The target is a methyltransferase from Actinomycetes, possibly just one domain of it.

Target sequence: MAGVYMPVSRRCGELLYTLVRATRPETVVEFGTSYGISTLYLAAAVRDNGTGHIVTTELSAVKLAAASANLAAAGVAEFVTLLGGDARDTLADVTGPVGFLLLDGWKDLYLPVLRLLEPVLSPGALVLADDLDFPELAGYLAHVRDPRNGYAGVSFPVDDGMELSCRV

Starting nanobody, numbered sequentially along the chain: QVQLVESGGGLVQAGGSLRLSCAASGISFEDVDVGWYRQAPGKERELVAGIDSEFGTTYYADSVKGRFTISRDNAKNTVYLQMNSLKPEDTAVYYCAAEEEGYEFYIYWGQGTQVTVSS

A model of the two together, with the target as the first chain:
């Protein structure tokens, strides 16, 4: 699959790897598998931690097939459960504890997906929301930036902007 | 208006071949991921072959790998499915689908073409 390329930036991929290595989560959830490139960085970190598992979800059957092939080619498929369908359905039965959540799917679903997973986020869990240049994220940002909702976080200018939130 | 038109289906004996075509208007196949799906009676629609928009990399279900080939002709805005060594289990309605990613994920479907493989 060397020719299949939908780039997460190298900087973003290295950030994902570093955060998963540091937090050593039992469960990583990724909303928005796409071609599985960010998933590769997450899986490499889980492999190198020696613990953890990734649940990732994607609507597109063609993209899921590509992601499956990429993960197999990289030898990390054993660390990843690929789910096909609407994230509100596919992630409904995730039991956690979820220590790392990547939001990189459809922007108007960031908040619904976060809310679905909040009961199973572990203390100290990190939530990383990618691609902040969309007005649909206003509700999401208001939620995670309100300290009454149990997050401490920061925005920073990797790619099109990212919001990192820590469950407190 | 996006329109996908499949052709090339029909009745064929086991071991035979068919070539399906999907011509598009209103969307460029070089800009979107394209899949061939099939649905047999009483079964769910399944992806059998796909081709991504970025590099033209192809994907196949295990049940058809080595027998089916997807390809794209950007000059004709057409995607093909070459089906060789057909088996009765390949009997289904075959659909071409284009996956457009904008603000929302959306799939454009053709009307389907029947493939029937007799033993």
């Amino acid at each position: 699959m060397a020719g299949v390329y939908m780039p997460v930036s190298r900087r973003c991929g290295e950030l994902l790897y570093t955060l998963v290595r540091a937090t050593r989560p039992e469960t990583v959830v990724e909303f928005g598998t796409s071609y599985g490139i960010s998933t590769l960085y997450l899986a490499a970190a889980v492999r190198d931690n020696g613990t953890g598992h990734i649940v990732t979800t994607e609507l597109s059957a063609v993209k899921l097939a590509a992601a499956s092939a990429n993960l197999a080619a990289a030898g990390v498929a054993e660390f990843v459960t690929l789910l096909g369908g609407d994230a509100r359905d596919t992630l409904a039965d995730v039991t956690g504890p979820v220590g790392f959540l990547l939001l990189d799917g459809w922007k108007d679903l960031y908040l619904p997906v976060l809310r679905l997973l909040e009961p199973v986020l572990s203390p100290g869990a990190l939530v990383l929301a990618d691609d902040l240049d969309f007005p649909e994220l206003a509700g999401y940002l208001a939620h995670v930036r309100d300290p009454r909702n149990g997050y401490a976080g920061v925005s920073f200018p990797v790619d099109d902007g990212m919001e990192l939130s820590c469950r407190v | 208006q996006v329109q996908l038109v499949e052709s090339g289906g029909g009745l064929v004996q086991a071991g035979g071949s068919l070539r399906l075509s999907c011509a598009a208007s209103g969307i460029s196949f070089e800009d979107v991921d394209v899949g061939w799906y099939r649905q047999a009676p009483g079964k769910e629609r399944e992806l059998v072959a796909g081709i991504d928009s970025e590099f033209g990399t192809t994907y196949y279900a295990d049940s058809v790998k080595g027998r089916f080939t997807i390809s794209r002709d950007n000059a004709k805005n057409t995607v093909y499915l070459q089906m060789n060594s057909l088996k009765p289990e390949d009997t289904a309605v075959y659909y071409c689908a284009a996956e457009e990613e904008g603000y929302e994920f959306y799939i454009y479907w053709g009307q389907g073409t029947q493939v029937t493989v007799s033993s």

Every structure described here, and every gain, loss or lack of change in binding, is a computational estimate rather than a measurement.

## Candidate 1: position 105

Phe105Tyr, in CDR3, reduces predicted binding. The starting phenylalanine lies against the target's Leu59, Ser60 and Trp106, a largely nonpolar patch well suited to an aromatic ring. Tyrosine adds only a hydroxyl, which may be awkward to accommodate in this setting, but the complex is too uncertain to show where it goes. The starting design remains the parent.

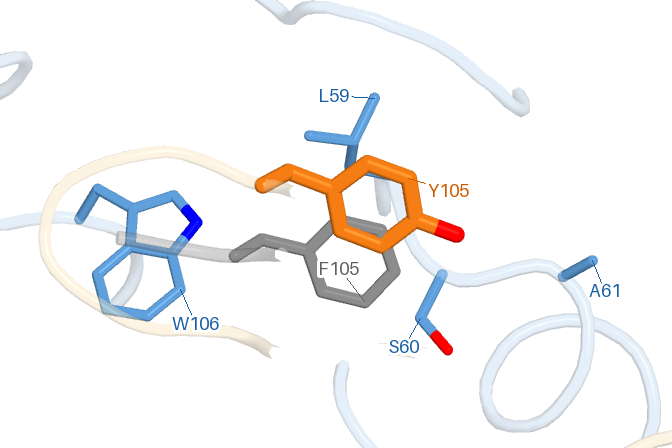
Phe105Tyr beside the target's Leu59, Ser60 and Trp106, with the old side chain in gray, the new one in orange and target residues in blue. The close-ups each come from a single predicted structure, whose polar contacts are dashed; the description keeps to bonds found in a majority of the models.

## Candidate 2: position 33

With Asp33Trp, in CDR1, predicted binding is reduced. The aspartate hydrogen-bonds to the target's Tyr35 and rests against its Val62. The variant has no reliable pose, but a bulky indole is plausibly a poor substitute for a small hydrogen-bond acceptor. The parent keeps Asp33.

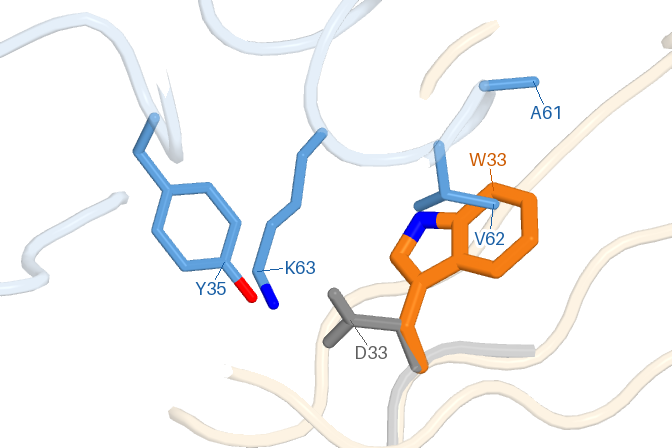
Asp33Trp, laid onto the parent's pose, near the target's Tyr35, Val62 and Lys63.

## Candidate 3: positions 52 and 103

The pair Asp52Tyr/Tyr103His lowers predicted binding. In the parent, Asp52 of CDR2 sits against the target's Tyr35, while Tyr103 of CDR3 contacts the target's Phe134 and Glu136 and hydrogen-bonds to the latter. One side chain grows and the other shrinks, and with no dependable model of the complex I cannot say which matters. Neither is kept.

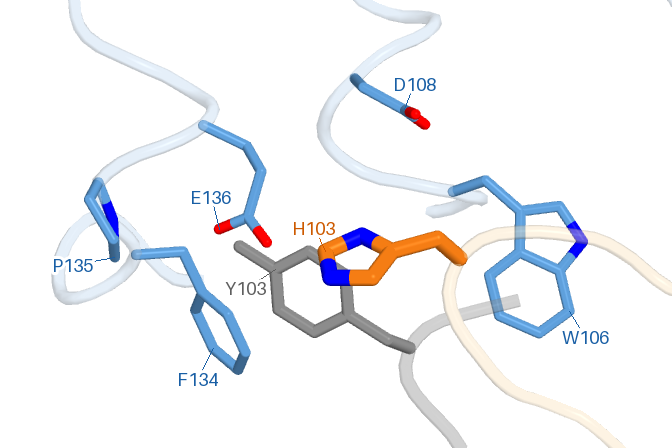
Tyr103His with the target's Trp106, Phe134 and Glu136.

## Candidate 4: positions 50, 55 and 59

Gly50Asp/Phe55Arg/Tyr59Trp, all in CDR2, gives reduced predicted binding. Gly50 and Phe55 only graze the target, at Val62 and Gly3 respectively, whereas Tyr59 lies on the target's helical Ala65 and Ala66. Two new charges and a larger ring could each be troublesome beside such nonpolar groups, but the variant cannot be placed with confidence. The parent stands.

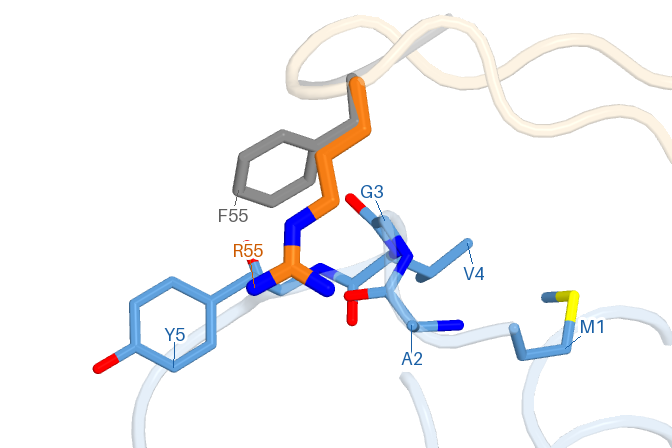
Phe55Arg, laid onto the parent's pose, beside the target's first five residues, Met1 to Tyr5.

## Candidate 5: positions 55 and 103

For Phe55Trp/Tyr103Pro, predicted binding is improved. Where Phe55 hardly reached the target, the larger tryptophan packs against the target's Tyr35. Proline gives up the contacts of Tyr103 with Phe134 and the hydrogen bond to Glu136, and only brushes the target's Trp106 and Glu136, so the old interactions appear dispensable.

Elsewhere, the binder's Asp33 gains a salt bridge to the target's Lys63, and its Glu101 is no longer close to the like-charged Glu58 of the target. Better aromatic packing, a stiffer CDR3 and more favorable electrostatics could all contribute, and the two replacements cannot be credited separately. Both enter the new parent.

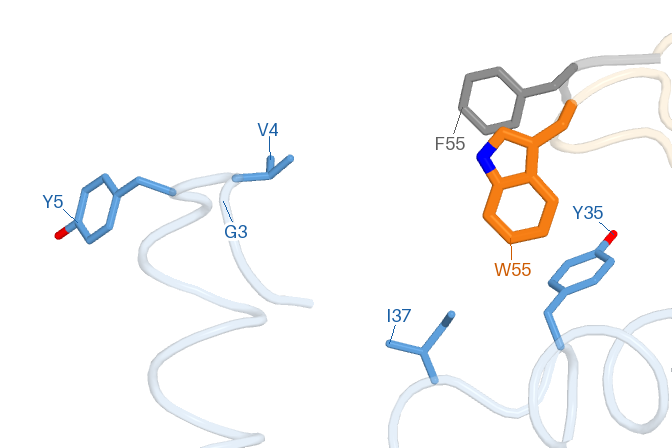
Phe55Trp among the target's Gly3, Tyr5, Tyr35 and Ile37.

## Candidate 6: position 104

Glu104Asn, in CDR3, improves predicted binding. The glutamate held a negative charge near the target's Asp108. Asparagine is neutral and can donate hydrogen bonds: it bonds to Asp108 and to the backbone of Lys107 and Asp108, and it rests on the target's Trp106. The neighboring Pro103 now packs against the target's Lys107 and makes a backbone hydrogen bond with it, while Asp33 adds packing on the target's Tyr35.

The likely explanation is that a repulsion has been exchanged for complementary polar contacts. Asn104 is carried forward.

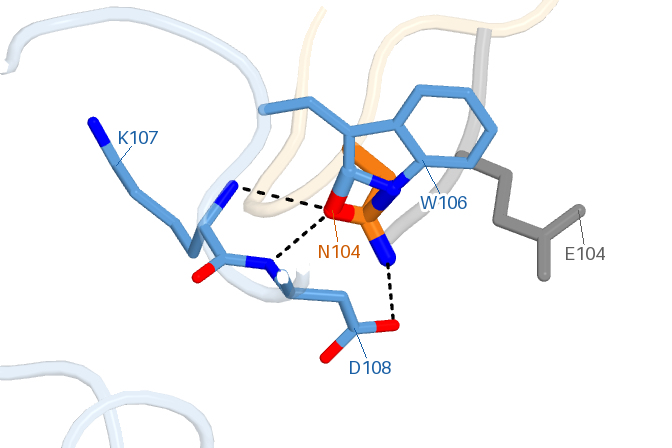
Glu104Asn beside the target's Trp106, Lys107 and Asp108.

## Candidate 7: position 101

Predicted binding is reduced by Glu101Leu, in CDR3. The replacement trades a salt bridge with the target's Lys63 for packing on its Ser60 and Trp106, and the nanobody shifts. Asp33 leaves the target's Tyr35 to hydrogen-bond with Ser60, and framework Tyr37 loses the target's Ala61. Trp55 and Thr57 pick up the target's Met6 and Tyr35, respectively. In this parent the new contacts seem not to repay the lost ones, and Glu101 stays.

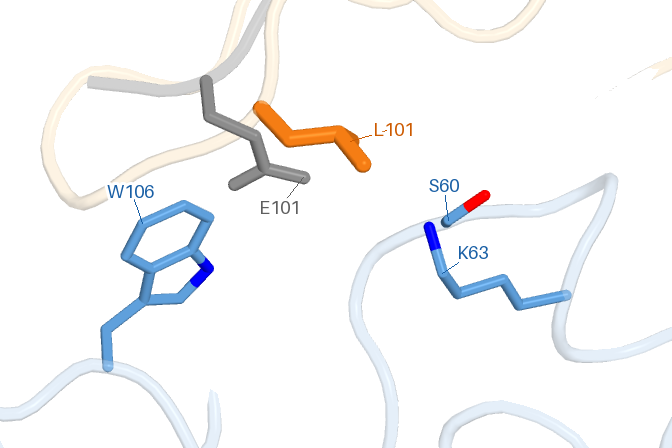
Glu101Leu with the target's Ser60, Lys63 and Trp106, the old binder laid onto the new pose.

## Candidate 8: position 57

Thr57Met, in CDR2, sharply reduces predicted binding. The threonine had no consistent contact, and the longer methionine reaches the target's Tyr35, ordinarily a good partner for it. The pose moves, however, again separating Asp33 from the target's Tyr35 and Tyr37 from the target's Ala61. Trp55 gains the target's Pro7, and Glu99 gains contacts with its Ser60 and the Ala61 backbone. The rest of this parent may fit the shifted pose poorly, though the contacts do not explain so large a drop. The replacement is not adopted.

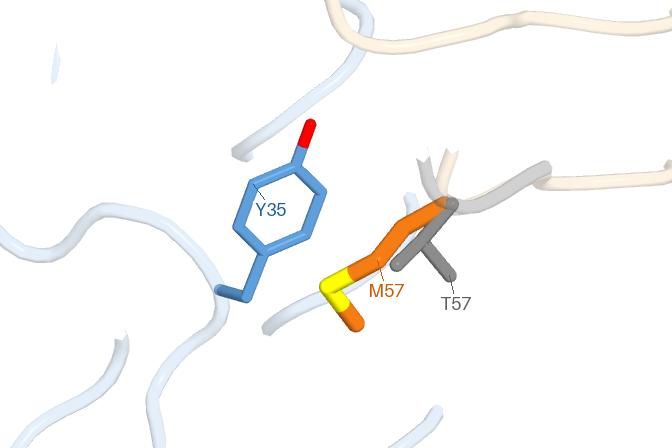
Thr57Met beside the target's Tyr35, the old binder laid onto the new pose.

## Candidate 9: positions 51, 55 and 105

Ile51Met/Trp55Ile/Phe105Thr leaves predicted binding greatly reduced. Ile51, in CDR2, is at most a glancing contact with the target's Val62, but Trp55 packs on the target's Tyr35 and Phe105 on its Leu59 and Ser60. No trustworthy pose emerges. I suspect the cost of exchanging two broad rings for smaller, branched side chains, although nothing here separates the three replacements. None is retained.

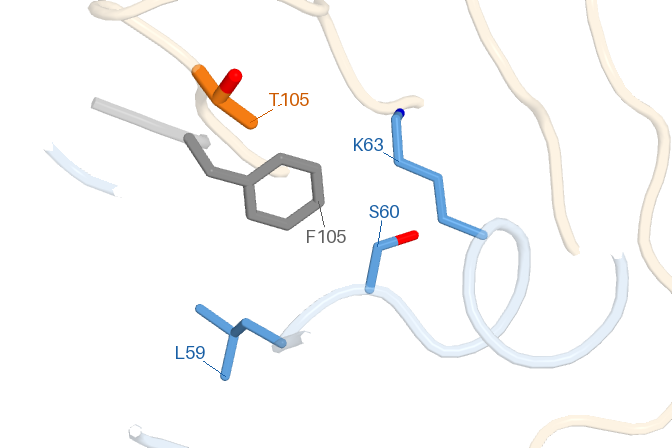
Phe105Thr, laid onto the parent's pose, near the target's Leu59, Ser60 and Lys63.

## Candidate 10: positions 57, 101 and 105

Thr57Met/Glu101Leu/Phe105Tyr improves predicted binding. Met57 packs on the target's Tyr35, where threonine made no lasting contact. Leu101 forgoes the Lys63 salt bridge and covers the target's Leu59, Ser60 and Trp106, while Tyr105 keeps the phenylalanine's contact with Leu59 but not with Ser60.

The pose shifts, once more costing Asp33 its hold on the target's Tyr35 and Tyr37 its contact with the target's Ala61. This time Asp52 takes over the hydrogen bond to Tyr35, Asp33 bonds to the target's Ser60, and Trp55 packs on the target's Tyr5.

Each of these replacements reduced predicted binding alone, Phe105Tyr having been tried in the starting design. My reading is that they depend on one another, with CDR2 and CDR3 together fitting a pose that no single change supports well. All three pass into the new parent.

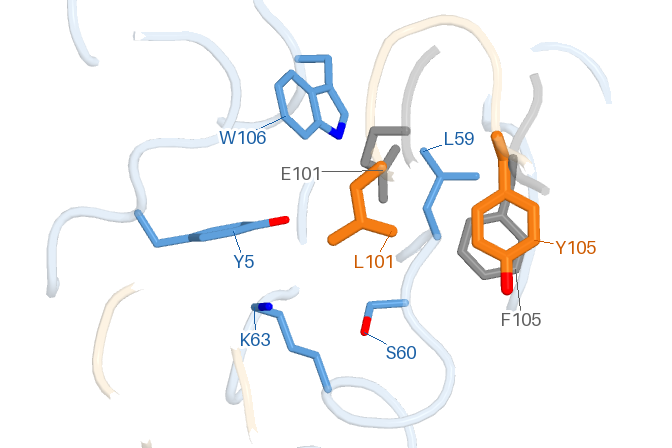
Glu101Leu and Phe105Tyr with the target's Leu59, Ser60, Lys63 and Trp106, the old binder laid onto the new pose.

## Candidate 11: positions 52, 55 and 59

With Asp52Glu/Trp55Tyr/Tyr59Ser, predicted binding is strongly reduced. Glu52 keeps the aspartate's hydrogen bond and packing with the target's Tyr35. Trp55 had packed on the target's Tyr5 and Pro7 and bonded to the Tyr5 backbone; Tyr55 instead contacts Met6, Pro7 and Tyr35 and bonds to the Met6 backbone. Ser59 still touches the target's Ala65 and Ala66. Smaller side chains at 55 and 59 may bury less surface, but these similar contacts hardly account for the size of the loss. The parent is retained.

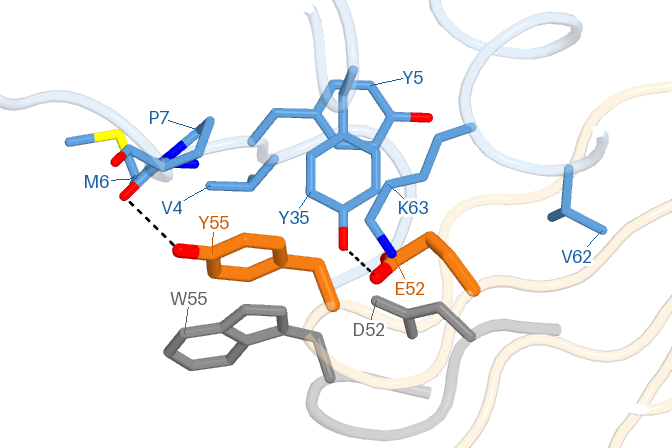
Trp55Tyr and Asp52Glu near the target's Tyr5, Met6, Pro7 and Tyr35.

## Candidate 12: position 59

Tyr59Ser alone reduces predicted binding. The tyrosine covered the target's Ala65 and Ala66, whereas serine only skims Val62 and Ala66, and Trp55 gains a contact with the target's Met6. Alanines leave a flat stretch of helix that probably needs a broad side chain to cover it. The drop is smaller than in the preceding candidate, suggesting that the replacements at 52 or 55 added to that loss. Tyr59 stays.

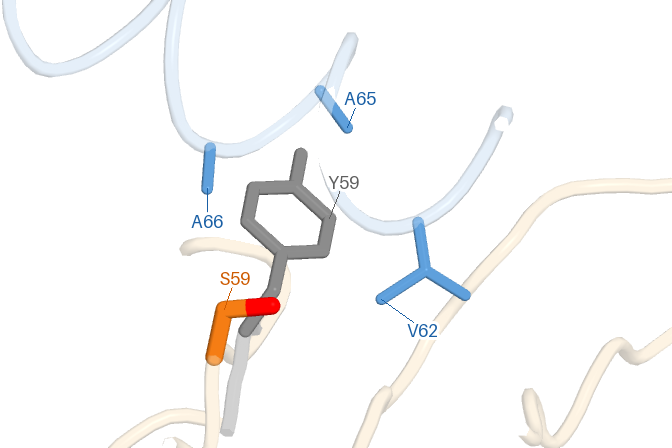
Tyr59Ser opposite the target's Val62, Ala65 and Ala66.

## Candidate 13: position 35

A large reduction in predicted binding follows Gly35Asn, in the binder's CDR1. Glycine makes only slight contact with the target's Val62, and asparagine little more with Ala61 and Val62, but the surroundings rearrange. Asp33 loses its salt bridge to the target's Lys63, and Glu99 loses its hydrogen bond and packing with the target's Ser60. New contacts, including Leu47 with the target's Ala61 and a salt bridge from Glu54 to Lys63, apparently fail to compensate. Glycine probably leaves the room that this polar network needs, and it is kept.

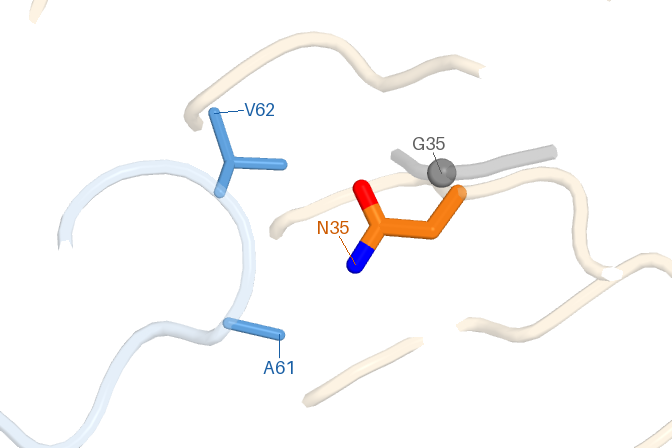
The binder's Gly35Asn facing the target's Ala61 and Val62.

## Candidate 14: position 100

Glu100Lys, in CDR3, yields improved predicted binding. Neither side chain makes a persistent contact with the target, so the contacts offer no explanation. The charge reversal might act through longer-range electrostatics or the shape of this acidic loop, but that is conjecture. Lys100 joins the parent.

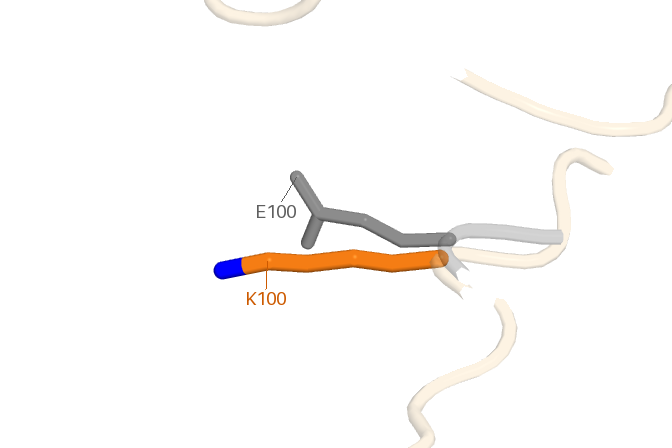
Glu100Lys, with no target residue close enough to be drawn.

## Candidate 15: position 28

Predicted binding is essentially unchanged by Ser28Thr, in CDR1. Neither residue engages the target steadily, so an extra methyl group presumably has little to act on. The parent keeps its serine.

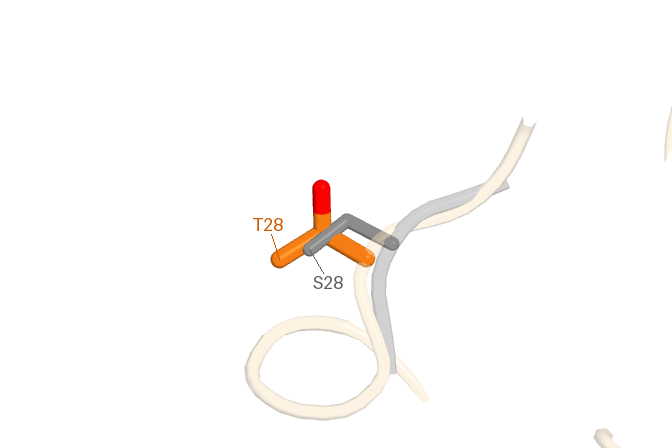
Ser28Thr, with no target residue near enough to appear.

## Candidate 16: positions 99, 102 and 105

Glu99Ile/Gly102Met/Tyr105Leu, all in CDR3, markedly reduces predicted binding. Glu99 packs on the target's Ser60 and Ala61 and hydrogen-bonds to Ser60 and to the backbone of Ala61 and Val62, bonds that an isoleucine side chain cannot make. Gly102 lightly touches the target's Leu59 and Trp106, and Tyr105 rests on Leu59. Losing the glutamate's bonds is a plausible cause, but the pose is unresolved, and added bulk at 102 or the missing ring at 105 could matter too. All three are discarded.

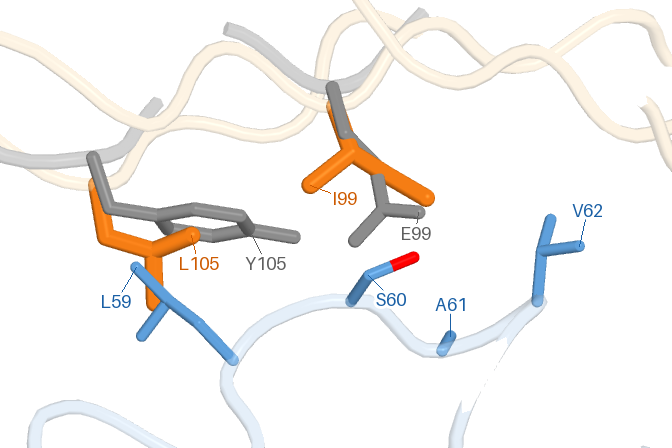
Glu99Ile and Tyr105Leu beside the target's Leu59, Ser60, Ala61 and Val62.

## What the predictions favor

The best design is candidate 14, carrying Phe55Trp/Thr57Met/Glu100Lys/Glu101Leu/Tyr103Pro/Glu104Asn/Phe105Tyr. Its predicted binding is greatly improved over the start, and its interface is modelled with confidence.

Final sequence: QVQLVESGGGLVQAGGSLRLSCAASGISFEDVDVGWYRQAPGKERELVAGIDSEWGMTYYADSVKGRFTISRDNAKNTVYLQMNSLKPEDTAVYYCAAEKLGPNYYIYWGQGTQVTVSS

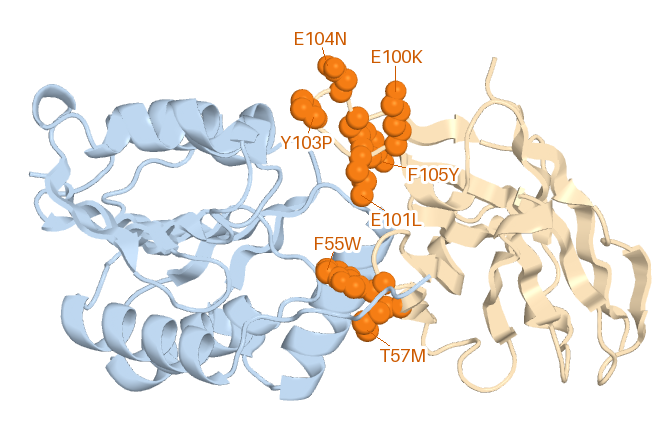
The whole final complex, with the target in pale blue, the binder in pale orange and side chains that differ from the start as orange spheres.

The predictions favor a polar center with nonpolar packing on either side. At the center, the binder's Glu99 hydrogen-bonds to the target's Ser60 and the backbone of Ala61 and Val62, while Asp33 bonds to Ser60 and pairs with Lys63. Acidic side chains suit both positions, with glycine at binder position 35 to leave them room.

In CDR2, large side chains are favored: Trp55 and Met57 against the target's Tyr5 and Tyr35, and Tyr59 over its Ala65 and Ala66, with the short Asp52 hydrogen-bonding to Tyr35. In CDR3, Leu101 covers the target's Leu59, Ser60 and Trp106, and Tyr105 adds a ring against Leu59. Met57, Leu101 and Tyr105 are favored as a set, not singly. Pro103 rests on the target's Asp108 and makes a backbone hydrogen bond to its Arg88. Neutral asparagine is preferred to glutamate at 104, although its contacts are not evident in the final model, and lysine is preferred at 100 for no visible reason.

The predictions argue against a negative charge near the target's Asp108, added bulk at binder positions 33 and 35, and serine at 59. Less directly, since these were tried only in combinations, they discourage removing the carboxylate at 99 or the aromatic rings at 55 and 105.